Designing an antibody Fv against the YcgL domain-containing protein M911_01360

Target, YcgL domain-containing protein M911_01360 from Gammaproteobacteria: MQCYVYRSSRRQDTYVYLPAKDDFSNIPQALLNVFGTPEFALEFVLSPDRRLAREDPSQVLANLKNQGFHLQMPPENDRPA

Starting Fv, with heavy (HC) and light (LC) chains each numbered sequentially: VH: QVQLVQSGAEVKKPGSSVKVSCKASGGSINRYLISWVRQAPGQGLEWMGWIFAGIGIENYAQKFQGRVIITADESSNTAYMELNSLKSEDTAVYYCAKAREVKRKNGRISTNSALDIWGQGTMVTVSS VL: DIVLTQTPLSLPVSLGDQASISCRSSQSVLDSDGDNSLHWYLQKPGQSPKLLIYKASNRFSGVPDRFSGSGSGTDFTLKISRVEAEDLGVYFCSQMVNNTFLTFGAGTKLELK

Computed backbone of the complex, before any changes:
């Protein structure tokens, strides 16, 4: 499945994955406001066996299919306590 | 201004490995799509693979699948290319290069596939 | 893989000549935005490649307007309206449609007669 990755302009190490390029229509407006202007980073083919550093590829695929986006948050160590 | 500075020349024996570094300055390595490209003496350019460290994914040319490992280290702001089981045919200059970012008509910054910043190159010589 | 075929492989010129270099792809290089993902680089002797033209026809920053790119689909051309000494070197076309595999043409050496 072709996947499109966008970097948050307001939040470090925060990304959103989309199943269609530039289709932000399924992302809640409150999330988009916090996320800021999306910056296109890359596109790639995602499959259940494609390893990602911080995300479960099967969960990403399920979110893309079922809700139309997947949010990747910064690593736990970068979050406020 | 983004710059990519690579490690120095290496002389290796067949069967060994080499690991070339590519240090970014003027921006975070995690922001960029970094390709590795080599050039044998008197020959053309040959793409080896890319990494996008921001989400930790790589893609390799079929020819190098299983022999090349491309990595990145955020703390040192450095990408690496390791080529294993070296042969004399691997004698080449190795480049790192980053994909270009453009401002689109809607004001968003977007990455495209053109390679706008190149490292200076690292000569790797494999001889017995 | 998409194969890029450059012609000619060697292009001898005199300074002030026009030069024309062809790059033909084995498949369409249209990306997900509908842009031609076909780029041109110049490699001068002893230097790293430098980007000249991106997305078939767009001059990269600092590239003189004597360089122009054209084409669509599978046929692409780089033209130099008046060759200068600083333009000598090897020209490469490339593509990486949808971040799959990057390929280069074999290169065209622009050299003095």
């Amino acid at each position: 499945m072709q996947c499109y990755v966008y970097r948050s302009s307001r939040r470090q190490d925060t990304y959103v994955y989309l199943p269609a390029k530039d289709d932000f229509s399924n992302i809640p407006q409150a999330l988009l406001n916090v996320f800021g202007t999306p910056e296109f980073a890359l596109e790639f083919v995602l499959s259940p066996d494609r390893r990602l550093a911080r995300e479960d590829p099967s969960q990403v695929l399920a979110n893309l299919k079922n809700q139309g986006f997947h949010l990747q948050m910064p690593p736990e160590n970068d979050r406020p306590a | 201004q983004v710059q990519l500075v690579q490690s120095g020349a290496e002389v290796k024996k067949p069967g060994s490995s080499v690991k070339v570094s590519c240090k970014a300055s003027g921006g975070s390595i995690n922001r960029y799509l970094i390709s590795w490209v080599r050039q044998a003496p008197g020959q053309g350019l040959e793409w080896m693979g890319w990494i996008f460290a921001g989400i930790g994914i790589e893609n390799y040319a079929q020819k190098f699948q299983g022999r090349v490992i491309i990595t990145a280290d955020e703390s040192s702001n450095t990408a690496y290319m390791e080529l294993n089981s070296l042969k004399s045919e691997d004698t080449a200059v190795y480049y790192c290069a980053k994909a270009r970012e453009v401002k689109r008509k809607n004001g968003r910054i977007s990455t495209n596939s053109a390679l706008d910043i190149w490292g200076q190159g690292t000569m790797v010589t494999v001889s017995s | 893989d998409i194969v890029l075929t450059q012609t000619p492989l060697s292009l001898p010129v005199s300074l002030g000549d026009q030069a024309s270099i062809s790059c033909r792809s084995s498949q369409s290089v249209l990306d997900s935005d509908g842009d031609n993902s076909l780029h041109w680089y110049l490699q001068k002797p002893g230097q790293s490649p430098k980007l000249l033209i991106y997305k078939a026809s767009n001059r990269f920053s600092g590239v003189p307007d004597r360089f122009s790119g054209s084409g669509s689909g599978t046929d692409f051309t780089l033209k130099i309206s008046r060759v200068e000494a600083e333009d000598l070197g090897v020209y490469f076309c490339s593509q990486m449609v949808n971040n799959t595999f990057l390929t280069f043409g074999a290169g065209t050496k622009l050299e003095l007669k």

All structures and binding effects described here were predicted by computation, and none was measured in a laboratory.

1. Once the LC N99S variant was adopted, the binder was predicted to hold the target about as before. In CDR-L3, the asparagine had rested against target E43 and hydrogen-bonded to its backbone. The shorter serine kept the contact without the bond, which suggested that the bond contributed little. The starting design remained the incumbent.

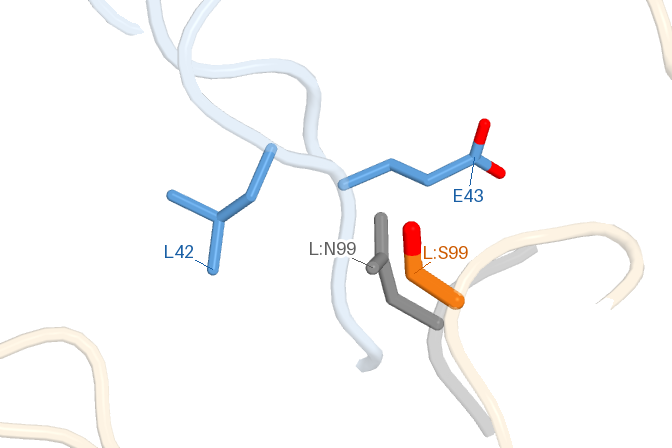
LC N99S near target L42 and E43, with the old side chain gray, the new one orange and target residues blue. Each close-up shows one of several predicted models, with close polar atoms joined by dashes; the text counts only contacts that most of the models share.

2. In terms of predicted binding, HC R31W was a large step backward from the incumbent. The CDR-H1 arginine had formed a salt bridge with target E39 and, despite their shared charge, lain against target R7, hydrogen-bonding to it through the backbone. With tryptophan, the complex could not be modelled reliably. The bulky indole may have fitted poorly, but no contacts were available to confirm this. The swap was dropped.

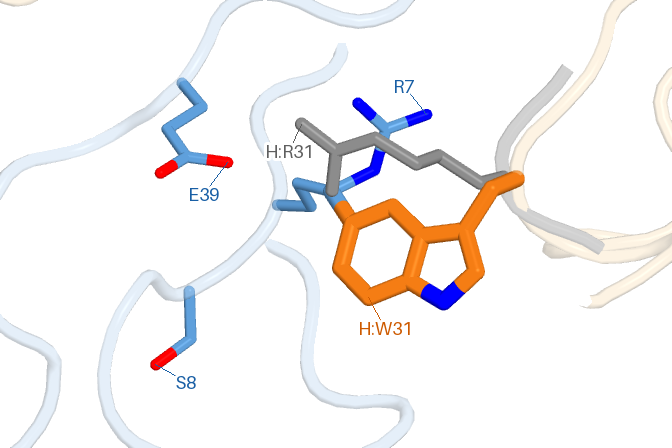
HC R31W with target R7, S8 and E39.

3. The predicted effect of HC S110G was much stronger binding. The CDR-H3 serine had pressed against target F40, whereas glycine only grazed it. HC R104 now lay against F40, and HC R108 lost its salt bridge to target D22. Glycine has no side chain and permits unusual backbone angles, so it plausibly let the loop settle around the aromatic ring. This design became the incumbent.

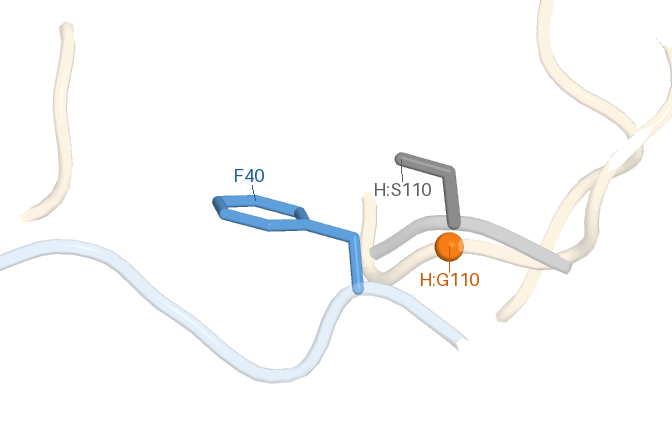
HC S110G beside target F40.

4. Once HC E101Y was introduced, the modelled interaction weakened sharply. The CDR-H3 glutamate had made a salt bridge with target R7, though it also sat near the negative target E39. Tyrosine offered R7 only a neutral hydrogen bond. Further along the loop, HC N106 bonded to target D22 and HC R108 shifted from target T37 to F24. The lost charge, the added bulk or both may have been responsible, and the swap was rejected.

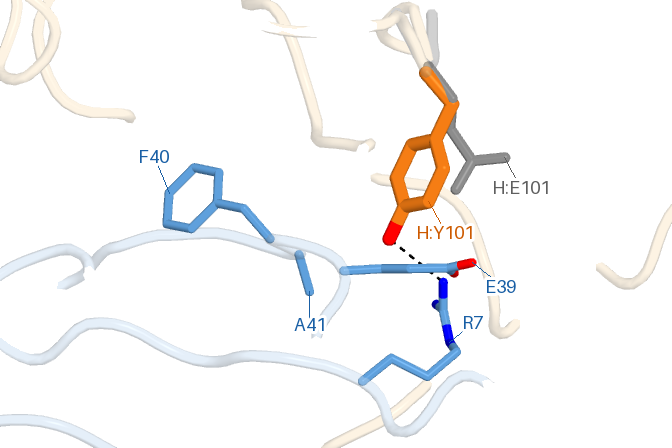
HC E101Y with target R7, E39, F40 and A41.

5. The HC I55L + HC I109T mutant looked like a large step backward in the predictions. In CDR-H2, I55 had nestled among target V5, Y15, Y17 and F44, with a backbone bond to target A53. Leucine kept V5 and Y15 and reached target L42, but lost the rest. In CDR-H3, T109 still touched target E39, but both it and HC T111 lost their backbone pairing with target F40. Either disruption could have been costly, and neither swap was kept.

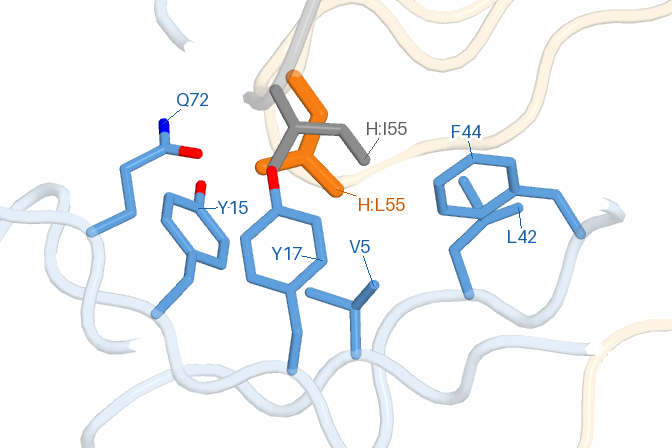
HC I55L among target V5, Y15, Y17, L42, F44 and Q72.

6. Predicted binding under HC R104V was severely impaired. This CDR-H3 arginine had lain against target F40 and formed a salt bridge with target D22, despite the positive target K21 nearby. The valine variant yielded no dependable structure of the complex. Short and uncharged, valine presumably could neither reach across the ring nor pair with the aspartate. Arginine stayed.

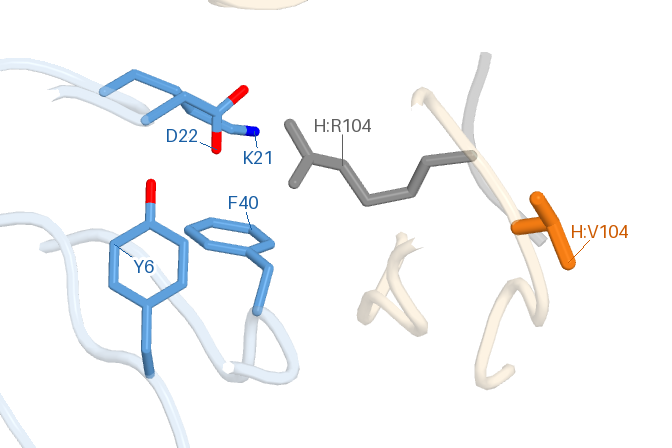
HC R104V with target Y6, K21, D22 and F40.

7. With HC R108L + LC N99S adopted, the binder was predicted to grip the target more tightly. HC R108, already without its salt bridge, had leaned on target T37, and leucine merely brushed T37 and P38. LC S99 this time kept both the contact with target E43 and the bond to its backbone. The contacts did not explain the gain. LC N99S had been neutral in design 1, but HC R108L was never tested alone, so the credit went to the pair, which entered the incumbent.

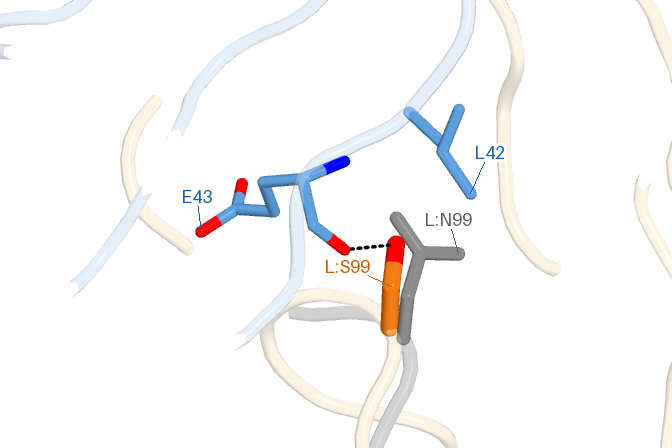
LC N99S, one of the two swaps, beside target L42 and E43.

8. For predicted binding, HC I57A + HC E58D was neither a gain nor a loss. In CDR-H2, I57 had sat against target L42, F44 and L52, while alanine made only glancing contacts. D58 preserved the backbone hydrogen bond to target R50. HC W50 picked up F44 and HC I55 picked up L42, so neighbours may have covered the surface that isoleucine vacated. The incumbent was unchanged.

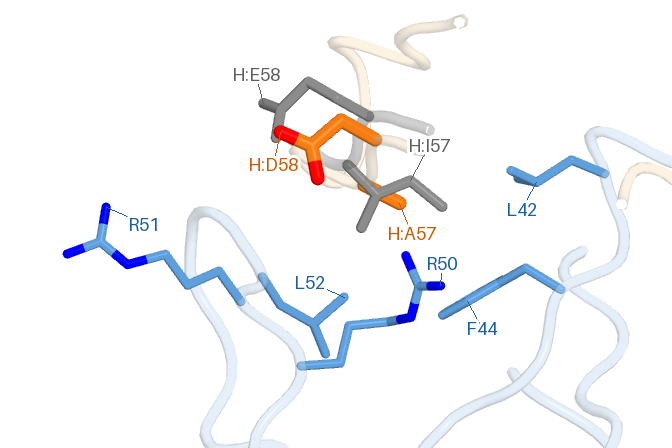
HC I57A + HC E58D with target L42, F44, R50, R51 and L52.

9. The expected effect of HC G56M + HC N59I was far weaker binding. G56 in CDR-H2 had skimmed target R51, L52 and A53, and methionine settled against A53 alone. Position 59 had little contact with target R50 before or after. HC I57 gained contact with R50, while LC S99 lost its bond to the target E43 backbone. A side chain at 56 may have hindered the loop's close approach, but the swaps were not separated. Both were discarded.

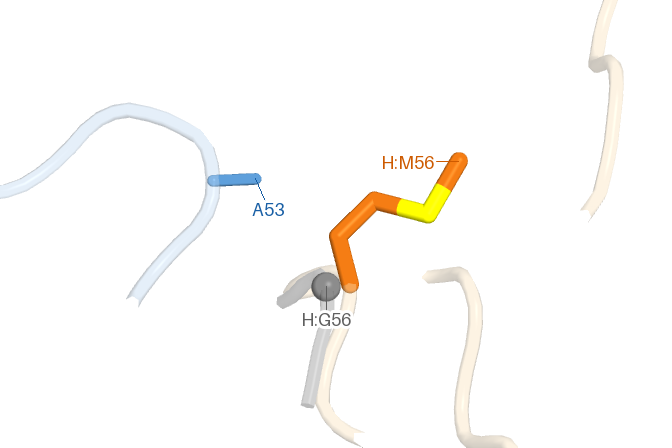
HC G56M beside target A53.

10. When HC G110L was introduced, the predicted interaction weakened greatly. Glycine had made only light contact with target F40, and with leucine no trustworthy binding arrangement emerged. Leucine often suits an aromatic neighbour, but even serine had fared much worse than glycine here. The loop probably needed empty space or backbone freedom at this position, and glycine was retained.

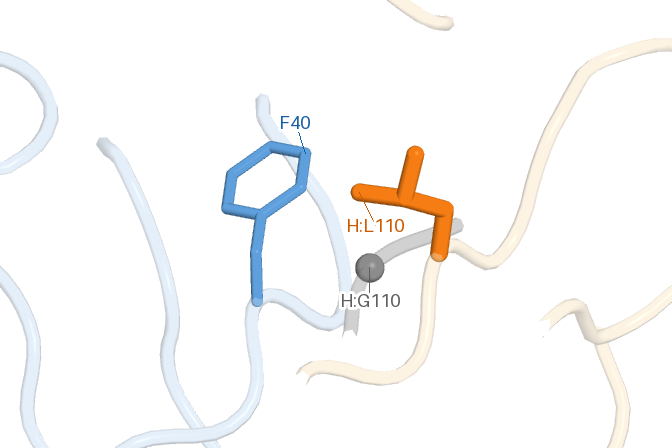
HC G110L beside target F40.

11. The HC I57T mutant looked like an improvement in predicted binding. Threonine gave up isoleucine's hydrophobic contacts with target L42, F44 and L52, and instead hydrogen-bonded to target R50 and the backbone of target R51. The adjacent HC G56 gained backbone bonds to target R51 and A53. Threonine is branched like isoleucine but carries a hydroxyl, which apparently helped fasten CDR-H2 to this target loop in a way alanine could not. This design became the incumbent.

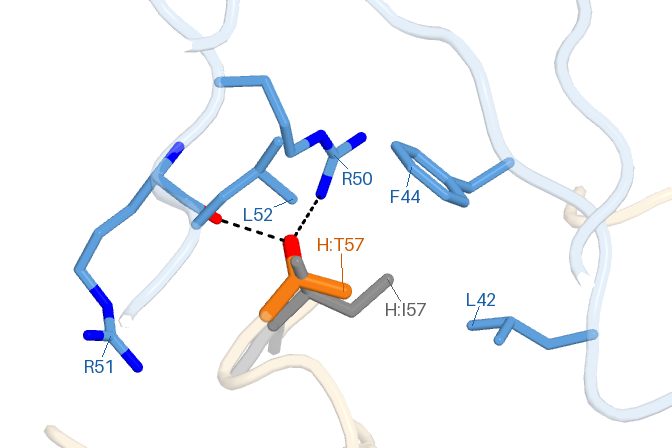
HC I57T with target L42, F44, R50, R51 and L52.

12. Modelled binding under HC L108G was essentially preserved. Leucine had only brushed target T37 and P38, and glycine made no lasting contact. Elsewhere, HC L33 met target L42 and the backbone of LC N98 bonded to target Q2. That the side chain could be removed so cheaply suggested that leucine was no anchor. With nothing gained, the incumbent kept L108.

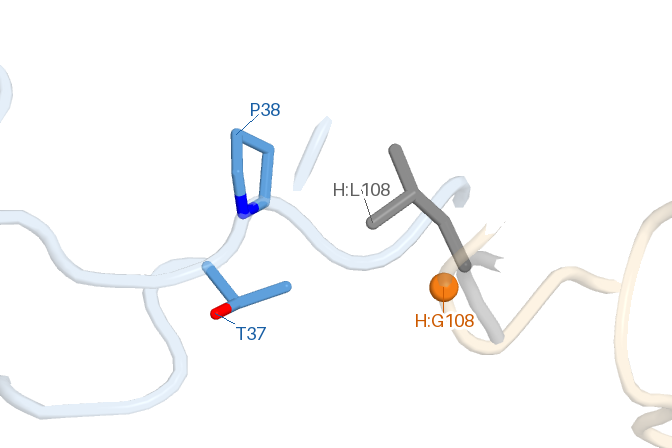
HC L108G near target T37 and P38.

13. Once the HC E101D + HC G110K variant was adopted, the binder was predicted to bind much more loosely. Aspartate kept the salt bridge to target R7. Lysine lay against target F40, while HC R104 lost its contact with that residue and HC T111 lost a hydrogen bond to its backbone. LC S32 also lost its bond to target E43. Crowding at 110 would agree with design 10, although the shorter acid at 101 could not be cleared of blame. Both swaps were rejected.

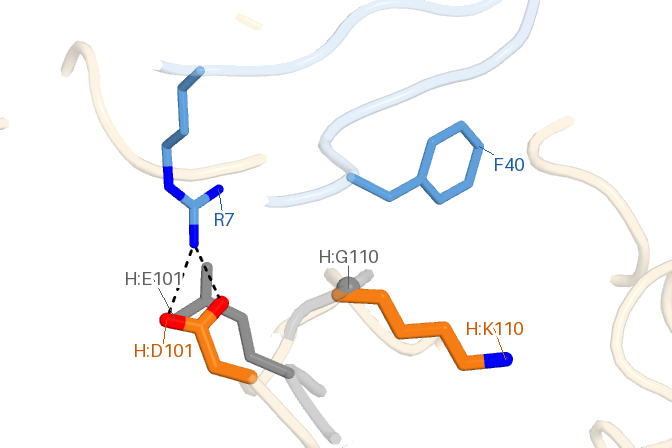
HC E101D + HC G110K with target R7 and F40.

14. In computed binding, HC T111V + LC D33Y fell far behind the incumbent. The hydroxyl of T111 in CDR-H3 had bonded to the backbone of target F40 and A41. Valine, similar in shape but nonpolar, kept only the backbone pairing with F40 and a contact with A41. In CDR-L1, tyrosine replaced the salt bridge to target K21 with simple contact. Each swap removed a polar interaction, so either could have caused the decline, and neither was carried forward.

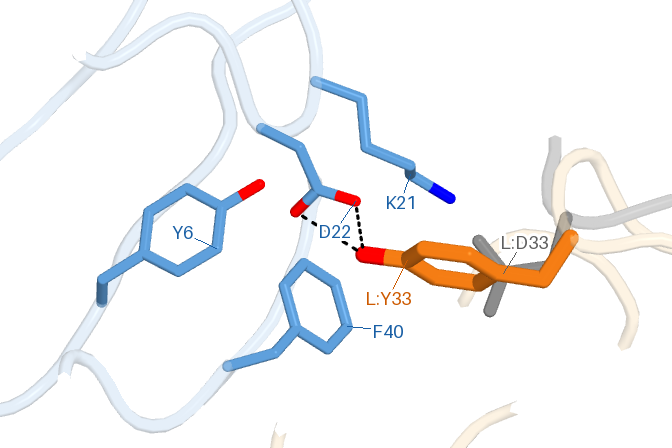
LC D33Y with target Y6, K21, D22 and F40.

15. HC R31Y was predicted to make binding neither stronger nor weaker. Tyrosine kept the contact and backbone bond with target R7. The salt bridge to target E39 disappeared, as did the one between HC E101 and R7, but relief from like-charge repulsion at both sites may have compensated. Tryptophan's result in design 2 therefore probably reflected shape more than lost charge. The incumbent kept arginine.

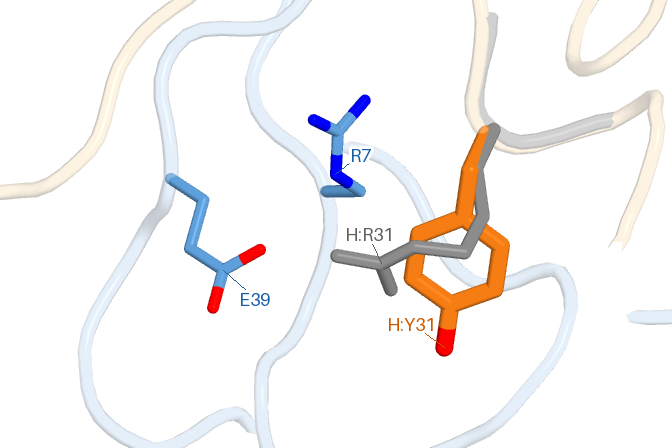
HC R31Y with target R7 and E39.

16. With HC F52Y introduced, the predicted interaction persisted at about the same strength. The CDR-H2 ring still lay against target Y15, A41 and L42, and its new hydroxyl bonded to target R7. HC G54 gained backbone bonds to target R54 and Q72, but HC I55 lost target Y17, F44 and its bond to A53. Gains and losses appeared to cancel, and the incumbent stood.

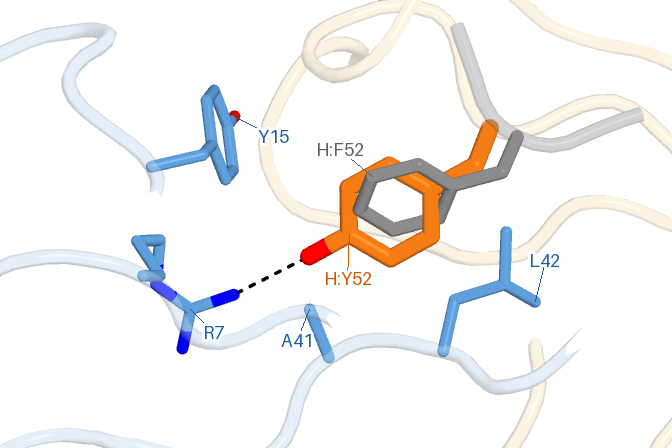
HC F52Y with target R7, Y15, A41 and L42.

The best design overall was design 11, which carried HC I57T + HC R108L + HC S110G + LC N99S and was predicted to bind far better than the starting Fv.

Its sequence: VH: QVQLVQSGAEVKKPGSSVKVSCKASGGSINRYLISWVRQAPGQGLEWMGWIFAGIGTENYAQKFQGRVIITADESSNTAYMELNSLKSEDTAVYYCAKAREVKRKNGLIGTNSALDIWGQGTMVTVSS VL: DIVLTQTPLSLPVSLGDQASISCRSSQSVLDSDGDNSLHWYLQKPGQSPKLLIYKASNRFSGVPDRFSGSGSGTDFTLKISRVEAEDLGVYFCSQMVNSTFLTFGAGTKLELK

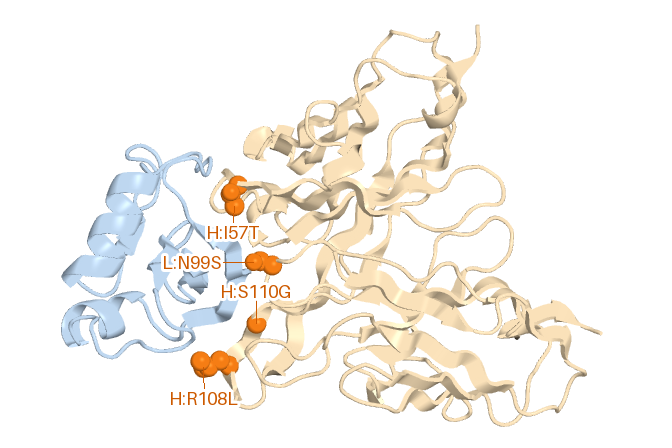
The whole final complex, with the target pale blue, the binder pale orange and side chains that differ from the start shown as orange spheres.

The predictions favored a CDR-H3 fitted closely to the target strand around F40. That fit involved backbone pairing from HC I109 and T111, a hydroxyl at HC 111, glycine at HC 110, and a long, positive side chain at HC 104 reaching target F40 and D22. In CDR-H2, they favored nonpolar contact from HC W50, F52 and I55 with the patch around target Y15, L42 and F44, then glycine at HC 56 and threonine at HC 57 to bond with the target loop from R50 to A53. Acids at HC 101 and LC 33 complemented target R7 and K21, though the evidence for LC 33, like that for HC 55, 56 and 111, came from paired swaps.

The models tolerated tyrosine at HC 31 or 52, glycine at HC 108 and serine at LC 99. They argued against side chains at HC 110, tryptophan at HC 31, tyrosine at HC 101 and valine at HC 104.